# Substitutions in a minibinder against PTS sugar transporter subunit IIA

Target, PTS sugar transporter subunit IIA from an unclassified Lactobacillus: MAEKELVLISHGTMAEGLKASAELIMGEQEHLHTVCLLPDESPEDFKNKFIAEIADMNLEDVTVFADLMGGTPANVVGQMIMGGKPIQLIAGMNLPLVIEWLNSQMNGNESDYITAGKAGMVNVTQMLTNMNK

Starting minibinder: MTKEQAQKFFDYLYKLAKEAKEEELKSGISTGEFILLLIALAYVAKEEGMSDEDVKKLYDLAKGYSPKNAKFFLNLYNRIPV

In silico complex, binder last:
């Protein structure tokens, strides 16, 4: 089976934090990677780091989650996609989205990633209130 | 939480997880709802000291979705500090 890869990209170290949190829950993940846009880095600096990270991957098997649509990390990868690279890119990442990707690899299931990311956004106060009705 | 509150919360999340499992298995598409609820149930079960019977129910629920989810649940449950 082809090895699927997930790359988290972010302004600052958010991607590293998401990886650490996901691994606390799911265990160490060999196919989960990060590329961060650090202070004083240019879009070209980020692009070079991203290219280096995916250098040995089959791009058809690469999924990228970005922090924000329209931010520098997402725009850099988006330009690669417009240039024909067969990378899947989703923006607005959160821990539930990362967990679902890892879960889908574990089970071999098809995922609805957009629904999964949104499903993790729960009004817990309201849920607890409803539980007592 | 009191023991009664913890049981009520566990039962509520368990019901939601069972419903999510049924829907995801029926459609063949994961919406992420089951795995998130299974994780939440693992933390509740460990931190609130739910009965061995309740822990077995979670294991069986996860196994019914996937044997790998059952293994994941047990590994997570055992690693959660108390």
């Amino acid at each position: 089976m082809a090895e699927k890869e997930l790359v988290l990209i972010s302004h600052g170290t958010m991607a590293e934090g998401l990886k650490a949190s996901a691994e606390l829950i799911m265990g160490e993940q060999e196919h989960l990677h990060t590329v961060c846009l650090l202070p004083d880095e240019s879009p070209e600096d980020f692009k070079n780091k991203f290219i280096a990270e995916i250098a040995d991957m089959n791009l058809e098997d690469v999924t990228v989650f970005a922090d924000l649509m329209g931010g520098t990390p997402a725009n850099v990868v988006g330009q690669m996609i417009m240039g024909g690279k067969p990378i899947q890119l989703i923006a607005g990442m959160n821990l539930p989205l990362v967990i679902e990707w890892l879960n889908s690899q574990m089970n071999g299931n098809e995922s609805d990633y957009i629904t999964a990311g949104k499903a993790g956004m729960v009004n817990v106060t309201q849920m607890l209130t409803n539980m007592n009705k | 939480m009191t023991k009664e509150q913890a049981q009520k919360f566990f039962d509520y999340l368990y019901k939601l997880a069972k419903e999510a499992k049924e829907e995801e298995l029926k459609s063949g598409i994961s919406t992420g709802e089951f795995i998130l609820l299974l994780i939440a149930l693992a933390y509740v079960a460990k931190e609130e000291g739910m009965s061995d019977e309740d822990v077995k129910k979670l294991y069986d629920l996860a196994k019914g979705y996937s044997p790998k989810n059952a293994k994941f649940f047990l590994n997570l449950y055992n690693r959660i500090p108390v």

All structures and effects here come from a structure prediction model rather than from measurement, so real binding may differ.

## Helices 1 and 2

The first mutant is L36->Y, in binder helix 2, where the leucine rests against target P96 and I99. It ranks better than the start and becomes the running best. The tyrosine reaches target A119, G120 and V122 and hydrogen-bonds to the A119 backbone, although binder F9 loses touch with target M127. Small alanine and glycine residues probably leave room for the ring and expose backbone to its hydroxyl.

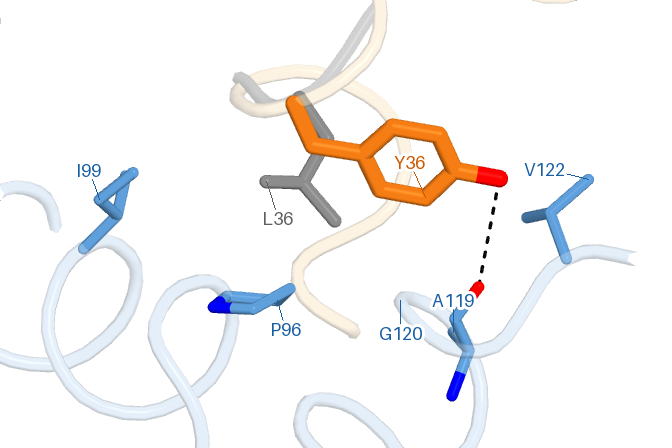
L36->Y near target P96, I99, A119, G120 and V122, with the old side chain gray, the new one orange and target residues blue. These views use one predicted model apiece and draw its polar contacts as dashes; some don't hold up in repeat predictions, and the text doesn't count them.

Next comes F9->Y, in binder helix 1, where the phenylalanine lies on target L128 and M131. The ranking is essentially unchanged, and F9 stays. Tyrosine keeps those partners and adds target M127, so this hydrophobic patch seems to accept the hydroxyl without rewarding it.

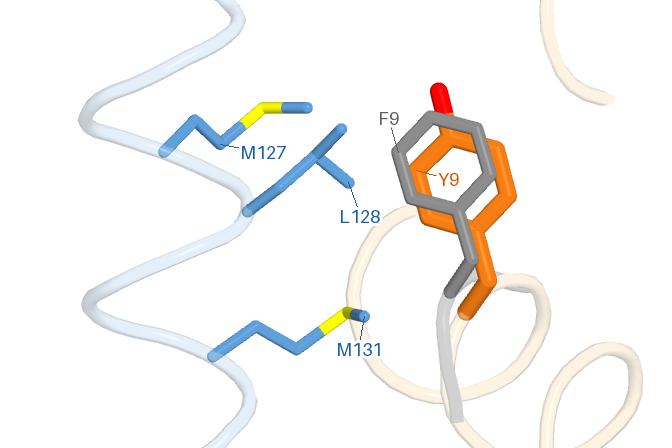
F9->Y beside target M127, L128 and M131.

F9->M swaps the same ring for a flexible chain. This mutant also ranks level with the running best and is set aside. Methionine touches only target M131, which suggests that an aromatic ring is optional here.

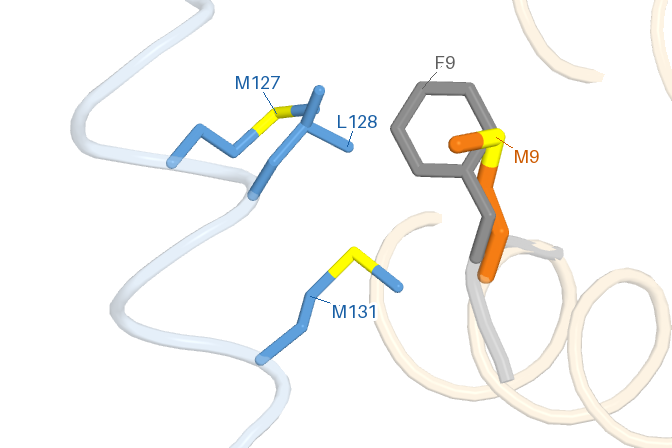
F9->M beside target M127, L128 and M131.

## The helices facing target I25, I99 and N103

L76->I alters a leucine in binder helix 4 that only grazes target I25. It is predicted to destabilize the complex severely and is dropped. The isoleucine makes fuller contact with I25, while binder F72 loses its own. A β-branched residue may sit badly in this helix, but the contacts alone don't explain so large an effect.

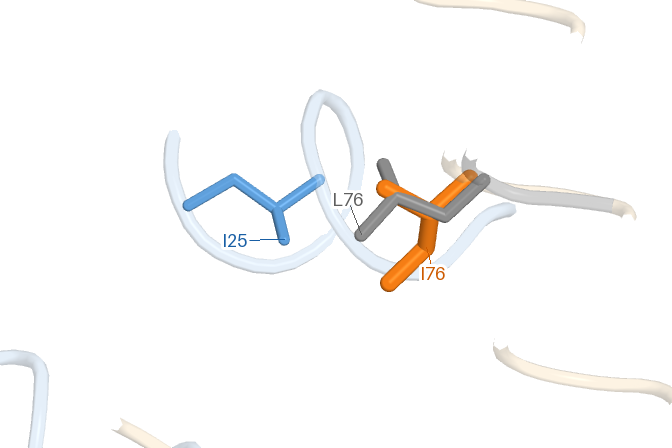
L76->I next to target I25.

I35->V trims a side chain in binder helix 2 that meets target I99 and N103. The ranking hardly moves, so I35 remains. Valine reaches both partners, apparently making the extra carbon dispensable.

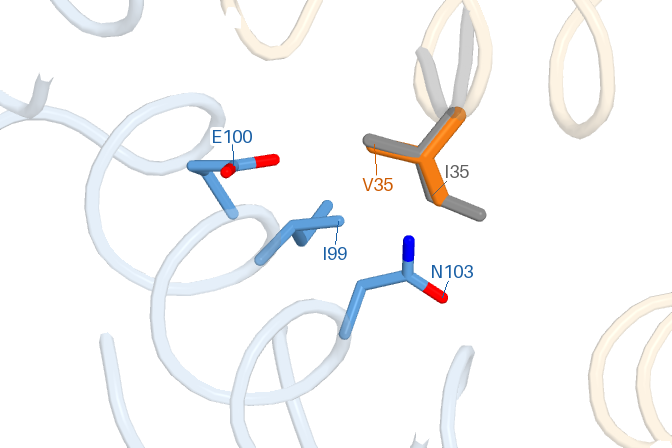
I35->V among target I99, E100 and N103.

In binder helix 4, F72->N replaces a ring lying across target I25, M26 and M106. The mutant ranks about the same and is not kept. Asparagine retains only M106. Elsewhere, the binder G32 backbone gains a hydrogen bond to target E100, and binder Y36 trades target V122 for contact and a hydrogen bond with the P96 backbone. These gains may offset the lost hydrophobic surface, or the ring may simply contribute little.

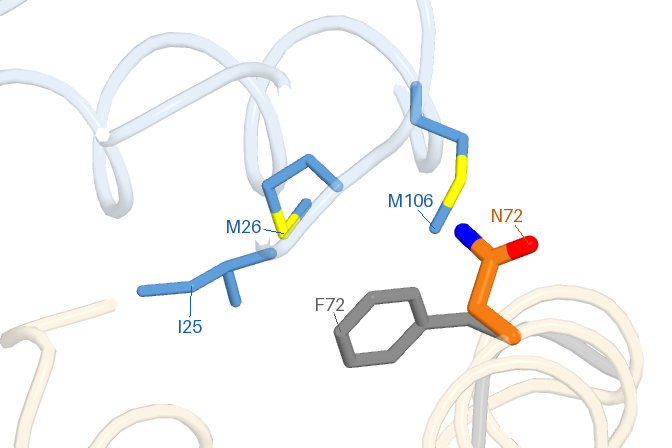
F72->N opposite target I25, M26 and M106.

## Around target N107

S66->Y changes a binder loop serine that hydrogen-bonds to target N107. It ranks worse, and the serine stays. The ring lies against target N107 and N109, and binder I29 picks up target S111, but the serine's bond is gone, as is the one from binder N69 to target N103. Bulk seems a poor substitute for well-placed polar contacts.

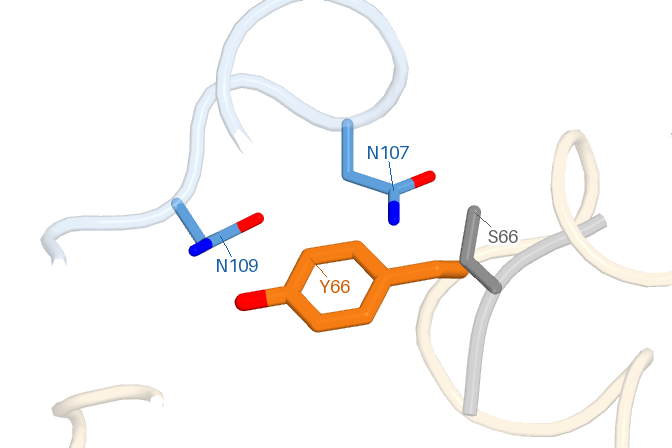
S66->Y near target N107 and N109.

Y36->L + N69->Q + N75->D removes the tyrosine from target A119, G120 and V122 and changes two asparagines in binder helix 4. N69 bonds to target N103 and N107, whereas N75 has no lasting partner. The combination is predicted to destabilize the complex and is discarded.

L36 returns to target P96 and I99, Q69 bonds only to N103, and D75 remains out of contact. Binder Y65 gains a hydrogen bond to target N109, but binder K68 and R79 lose theirs to the backbone of target M106 and L24, respectively. Undoing the earlier gain at position 36 probably contributes, though the other substitutions may too.

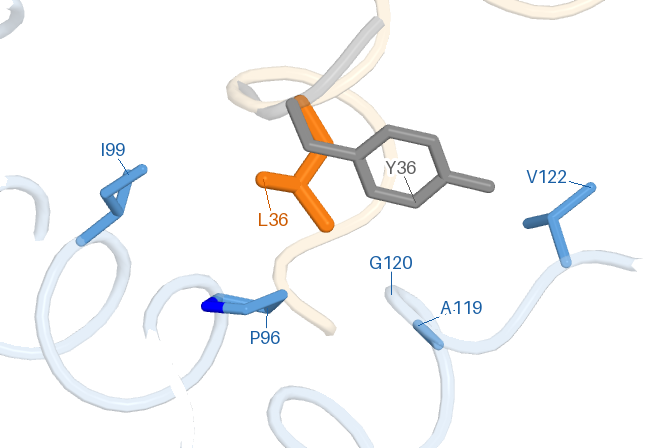
Y36->L, one part of this mutant, with target P96, I99, A119, G120 and V122.

S66->D puts a charge in place of the binder hydroxyl that bonds to target N107. This one ranks far worse and is rejected. Aspartate scarcely reaches N107, the bonds from binder K68 to target M106 and binder N69 to target N103 disappear, and binder Y36 leaves target V122. As with tyrosine, replacing the small serine appears to upset the surrounding hydrogen bonds, and a poorly paired charge may add to the cost.

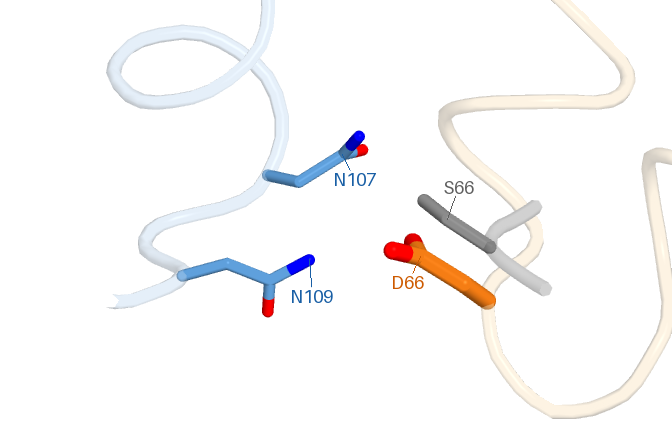
S66->D near target N107 and N109.

## The loop before helix 2 and its surroundings

Binder S30 hydrogen-bonds to target E100 and pairs its backbone with that of target E110 and D112. With S30->Y, the ranking shows no real change, so the running best stands. The ring settles against target N109 and S111, and only the D112 backbone pairing survives. Binder Y36 also loses target A119. The new surface contact plausibly compensates for the missing bonds.

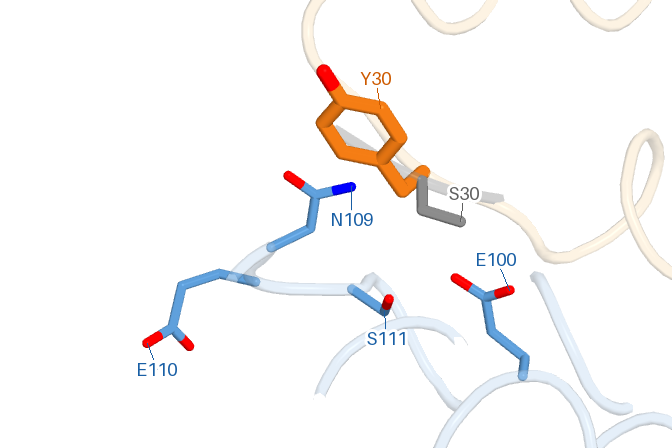
S30->Y with target E100, N109, E110 and S111.

T31->A + G32->N + I39->F changes two binder loop residues and one in helix 2. T31 touches target T115, G32 brushes target E100 and A116, and I39 sits against target I25 and I99. The mutant ranks much worse and is abandoned. The model cannot place this binder with confidence, so there are no new contacts to interpret. Crowding at position 32 or 39 is conceivable, but no single substitution can be blamed.

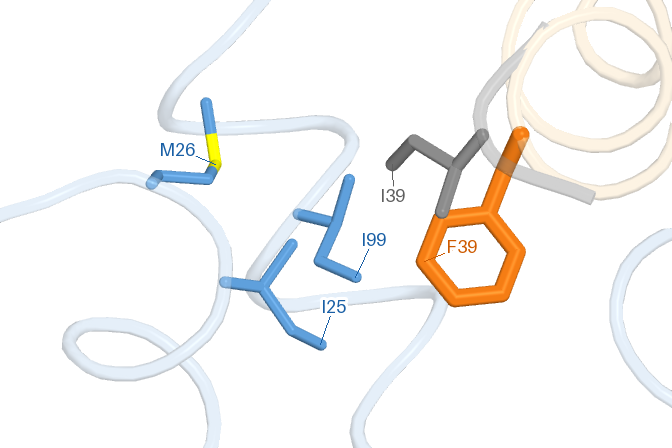
I39->F, one part of this mutant, with target I25, M26 and I99.

In K8->H + T31->R + L76->M, the lysine in binder helix 1 only skims target M131 and N132, the threonine contacts target T115, and the leucine grazes target I25. Together they are predicted to destabilize the complex, and none is kept.

H8 rests on M131 and bonds to its backbone, R31 keeps T115, and M76 stays marginal. Binder G32 gains its bond to target E100, while binder F72 again loses target I25. Replacing L76 is a suspect, given the isoleucine result, but is not isolated here.

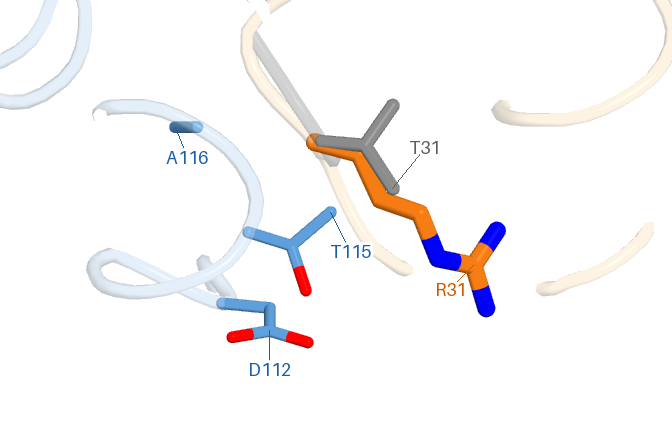
T31->R, one part of this mutant, with target D112, T115 and A116.

L37->D changes a residue in binder helix 2 that has no persistent target contact. It ranks better and becomes the running best. Aspartate has no steady partner either, but binder F9 regains target M127, the binder G32 backbone bonds to target E100, and binder Y36 leaves target V122 and bonds to the P96 backbone. The benefit is presumably indirect, perhaps a shift in how helix 2 sits. Similar gains accompanied F72->N without helping, so they are an incomplete explanation.

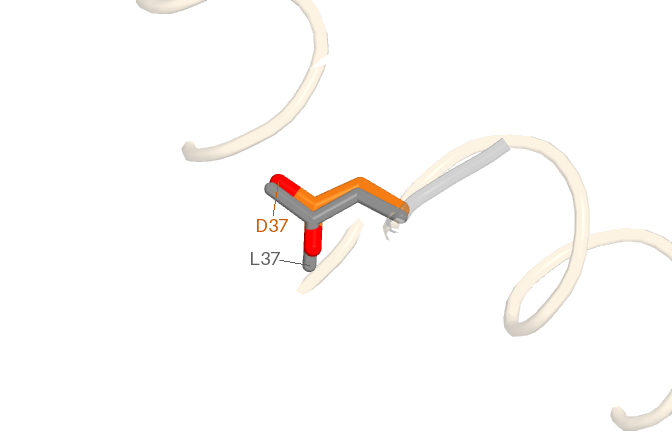
L37->D, with no target residue close enough to be drawn.

S30->Q + S66->N + L76->S replaces the binder serines that bond to target E100 and N107, along with the leucine near target I25. A large destabilization of the complex is predicted, and the mutant is dropped.

Q30 keeps the backbone pairing and bonds to target E100, N107 and N109, N66 bonds to the N107 backbone, and S76 hardly meets I25. Meanwhile binder G32, Y65 and F72 lose target E100, N109 and I25, respectively. Earlier single substitutions make positions 66 and 76 the likelier causes, and the extra bonds at position 30 do not rescue the design.

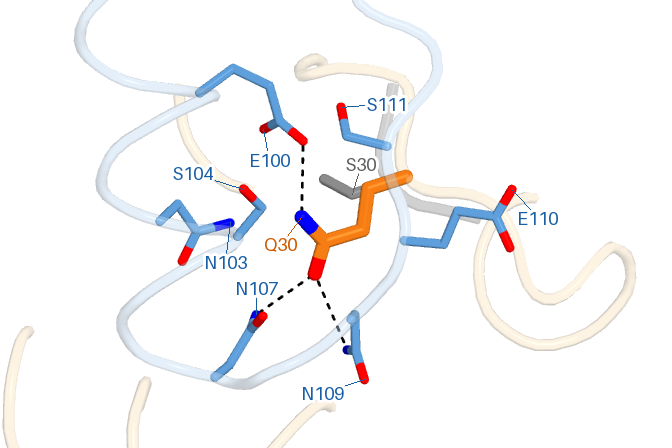
S30->Q, one part of this mutant, with target E100, N103, S104, N107, N109, E110 and S111.

## Across helices 1, 2 and 4 and the loop

F9->Y + L16->E + E33->T involves binder F9, now on target M127, L128 and M131, plus L16 in helix 1, which has no steady partner, and E33 in helix 2, which brushes target A119. The set is predicted to stabilize the complex, and all three substitutions join the running best. The contacts are essentially the same as before and don't explain the gain. F9->Y alone was neutral in an earlier background, which hints at the other two without proving it.

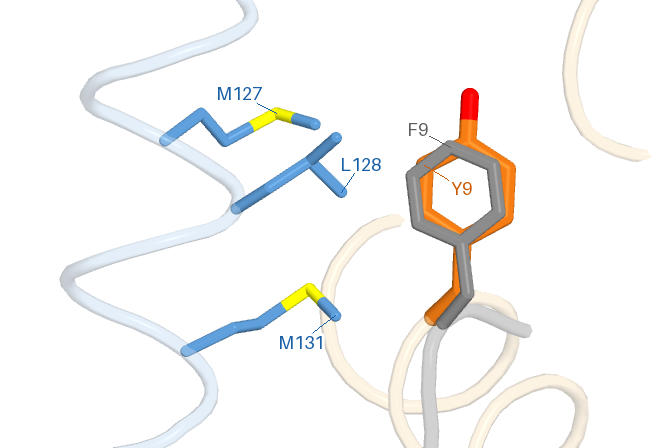
F9->Y, one part of this mutant, with target M127, L128 and M131.

I29->K + T31->D + N69->S alters the binder loop residues touching target D112 and T115, and the asparagine bridging target N103 and N107. It ranks worse and is not carried forward. K29 extends along target E110, S111 and D112, and D31 keeps T115. S69 bonds only to N107, and binder K68 loses its bond to the target M106 backbone. Thinning this network may be the cost, as may placing an aspartate near acidic D112.

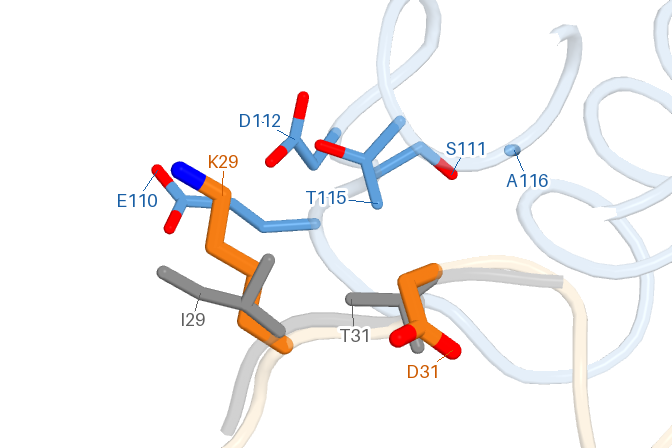
T31->D and I29->K with target E110, S111, D112, T115 and A116.

I35->V is now tested in the newer background, where the binder isoleucine still meets target I99 and N103. Once more the ranking is about even, and I35 is retained. Valine preserves both contacts, so either branched side chain seems adequate.

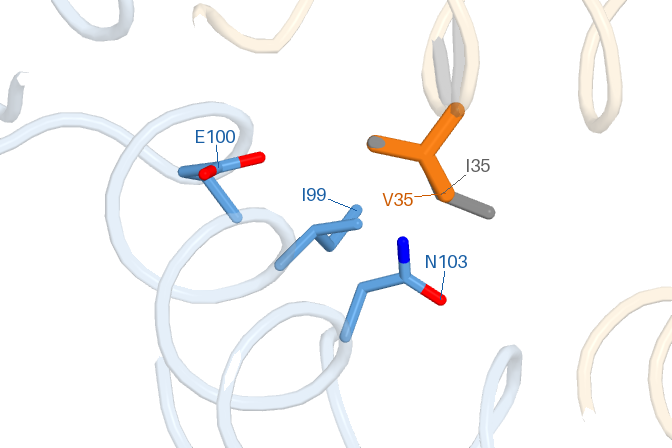
I35->V among target I99, E100 and N103.

## What the target wants from a binder

The overall best carries F9->Y + L16->E + E33->T + L36->Y + L37->D. It ranks far better than the start, and its interface is predicted with confidence.

Final sequence: MTKEQAQKYFDYLYKEAKEAKEEELKSGISTGTFIYDLIALAYVAKEEGMSDEDVKKLYDLAKGYSPKNAKFFLNLYNRIPV

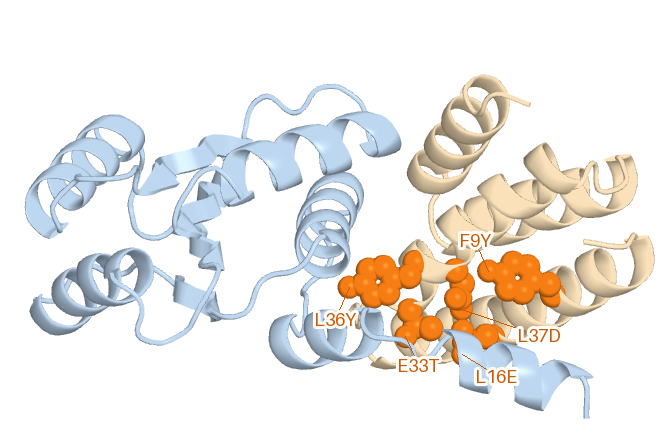
The final complex, with the target pale blue, the binder pale orange and side chains that differ from the start as orange spheres.

The predictions favor tyrosine over leucine at binder position 36. In the final model it contacts target P96, E100, A116, A119 and G120 and bonds to the backbone of P96 and A116. They also favor a small serine at binder position 66, facing target N107, within a network where binder N69 bridges target N103 and N107 and binder K68 bonds to the M106 backbone. Both mutants that change N69 rank worse, though each carries other substitutions.

The hydrophobic contacts look more forgiving. Binder position 9 accepts F, Y or M near target M131, position 35 accepts I or V against target I99, and even F72 can become asparagine. The binder loop at position 30 pairs with the target D112 backbone whether it carries S, Y or Q. Binder I39, Y12 and R79 complete the interface at target I25 and I99, M127 and M131, and the L24 and I25 backbone, respectively, but none is tested alone.

Residues with little target contact matter too: the predictions favor aspartate at binder position 37 and leucine at 76. They argue against a bulky or acidic residue at 66, against changing 31, 32 and 39 together to A, N and F, and against assuming that added contacts make a better design.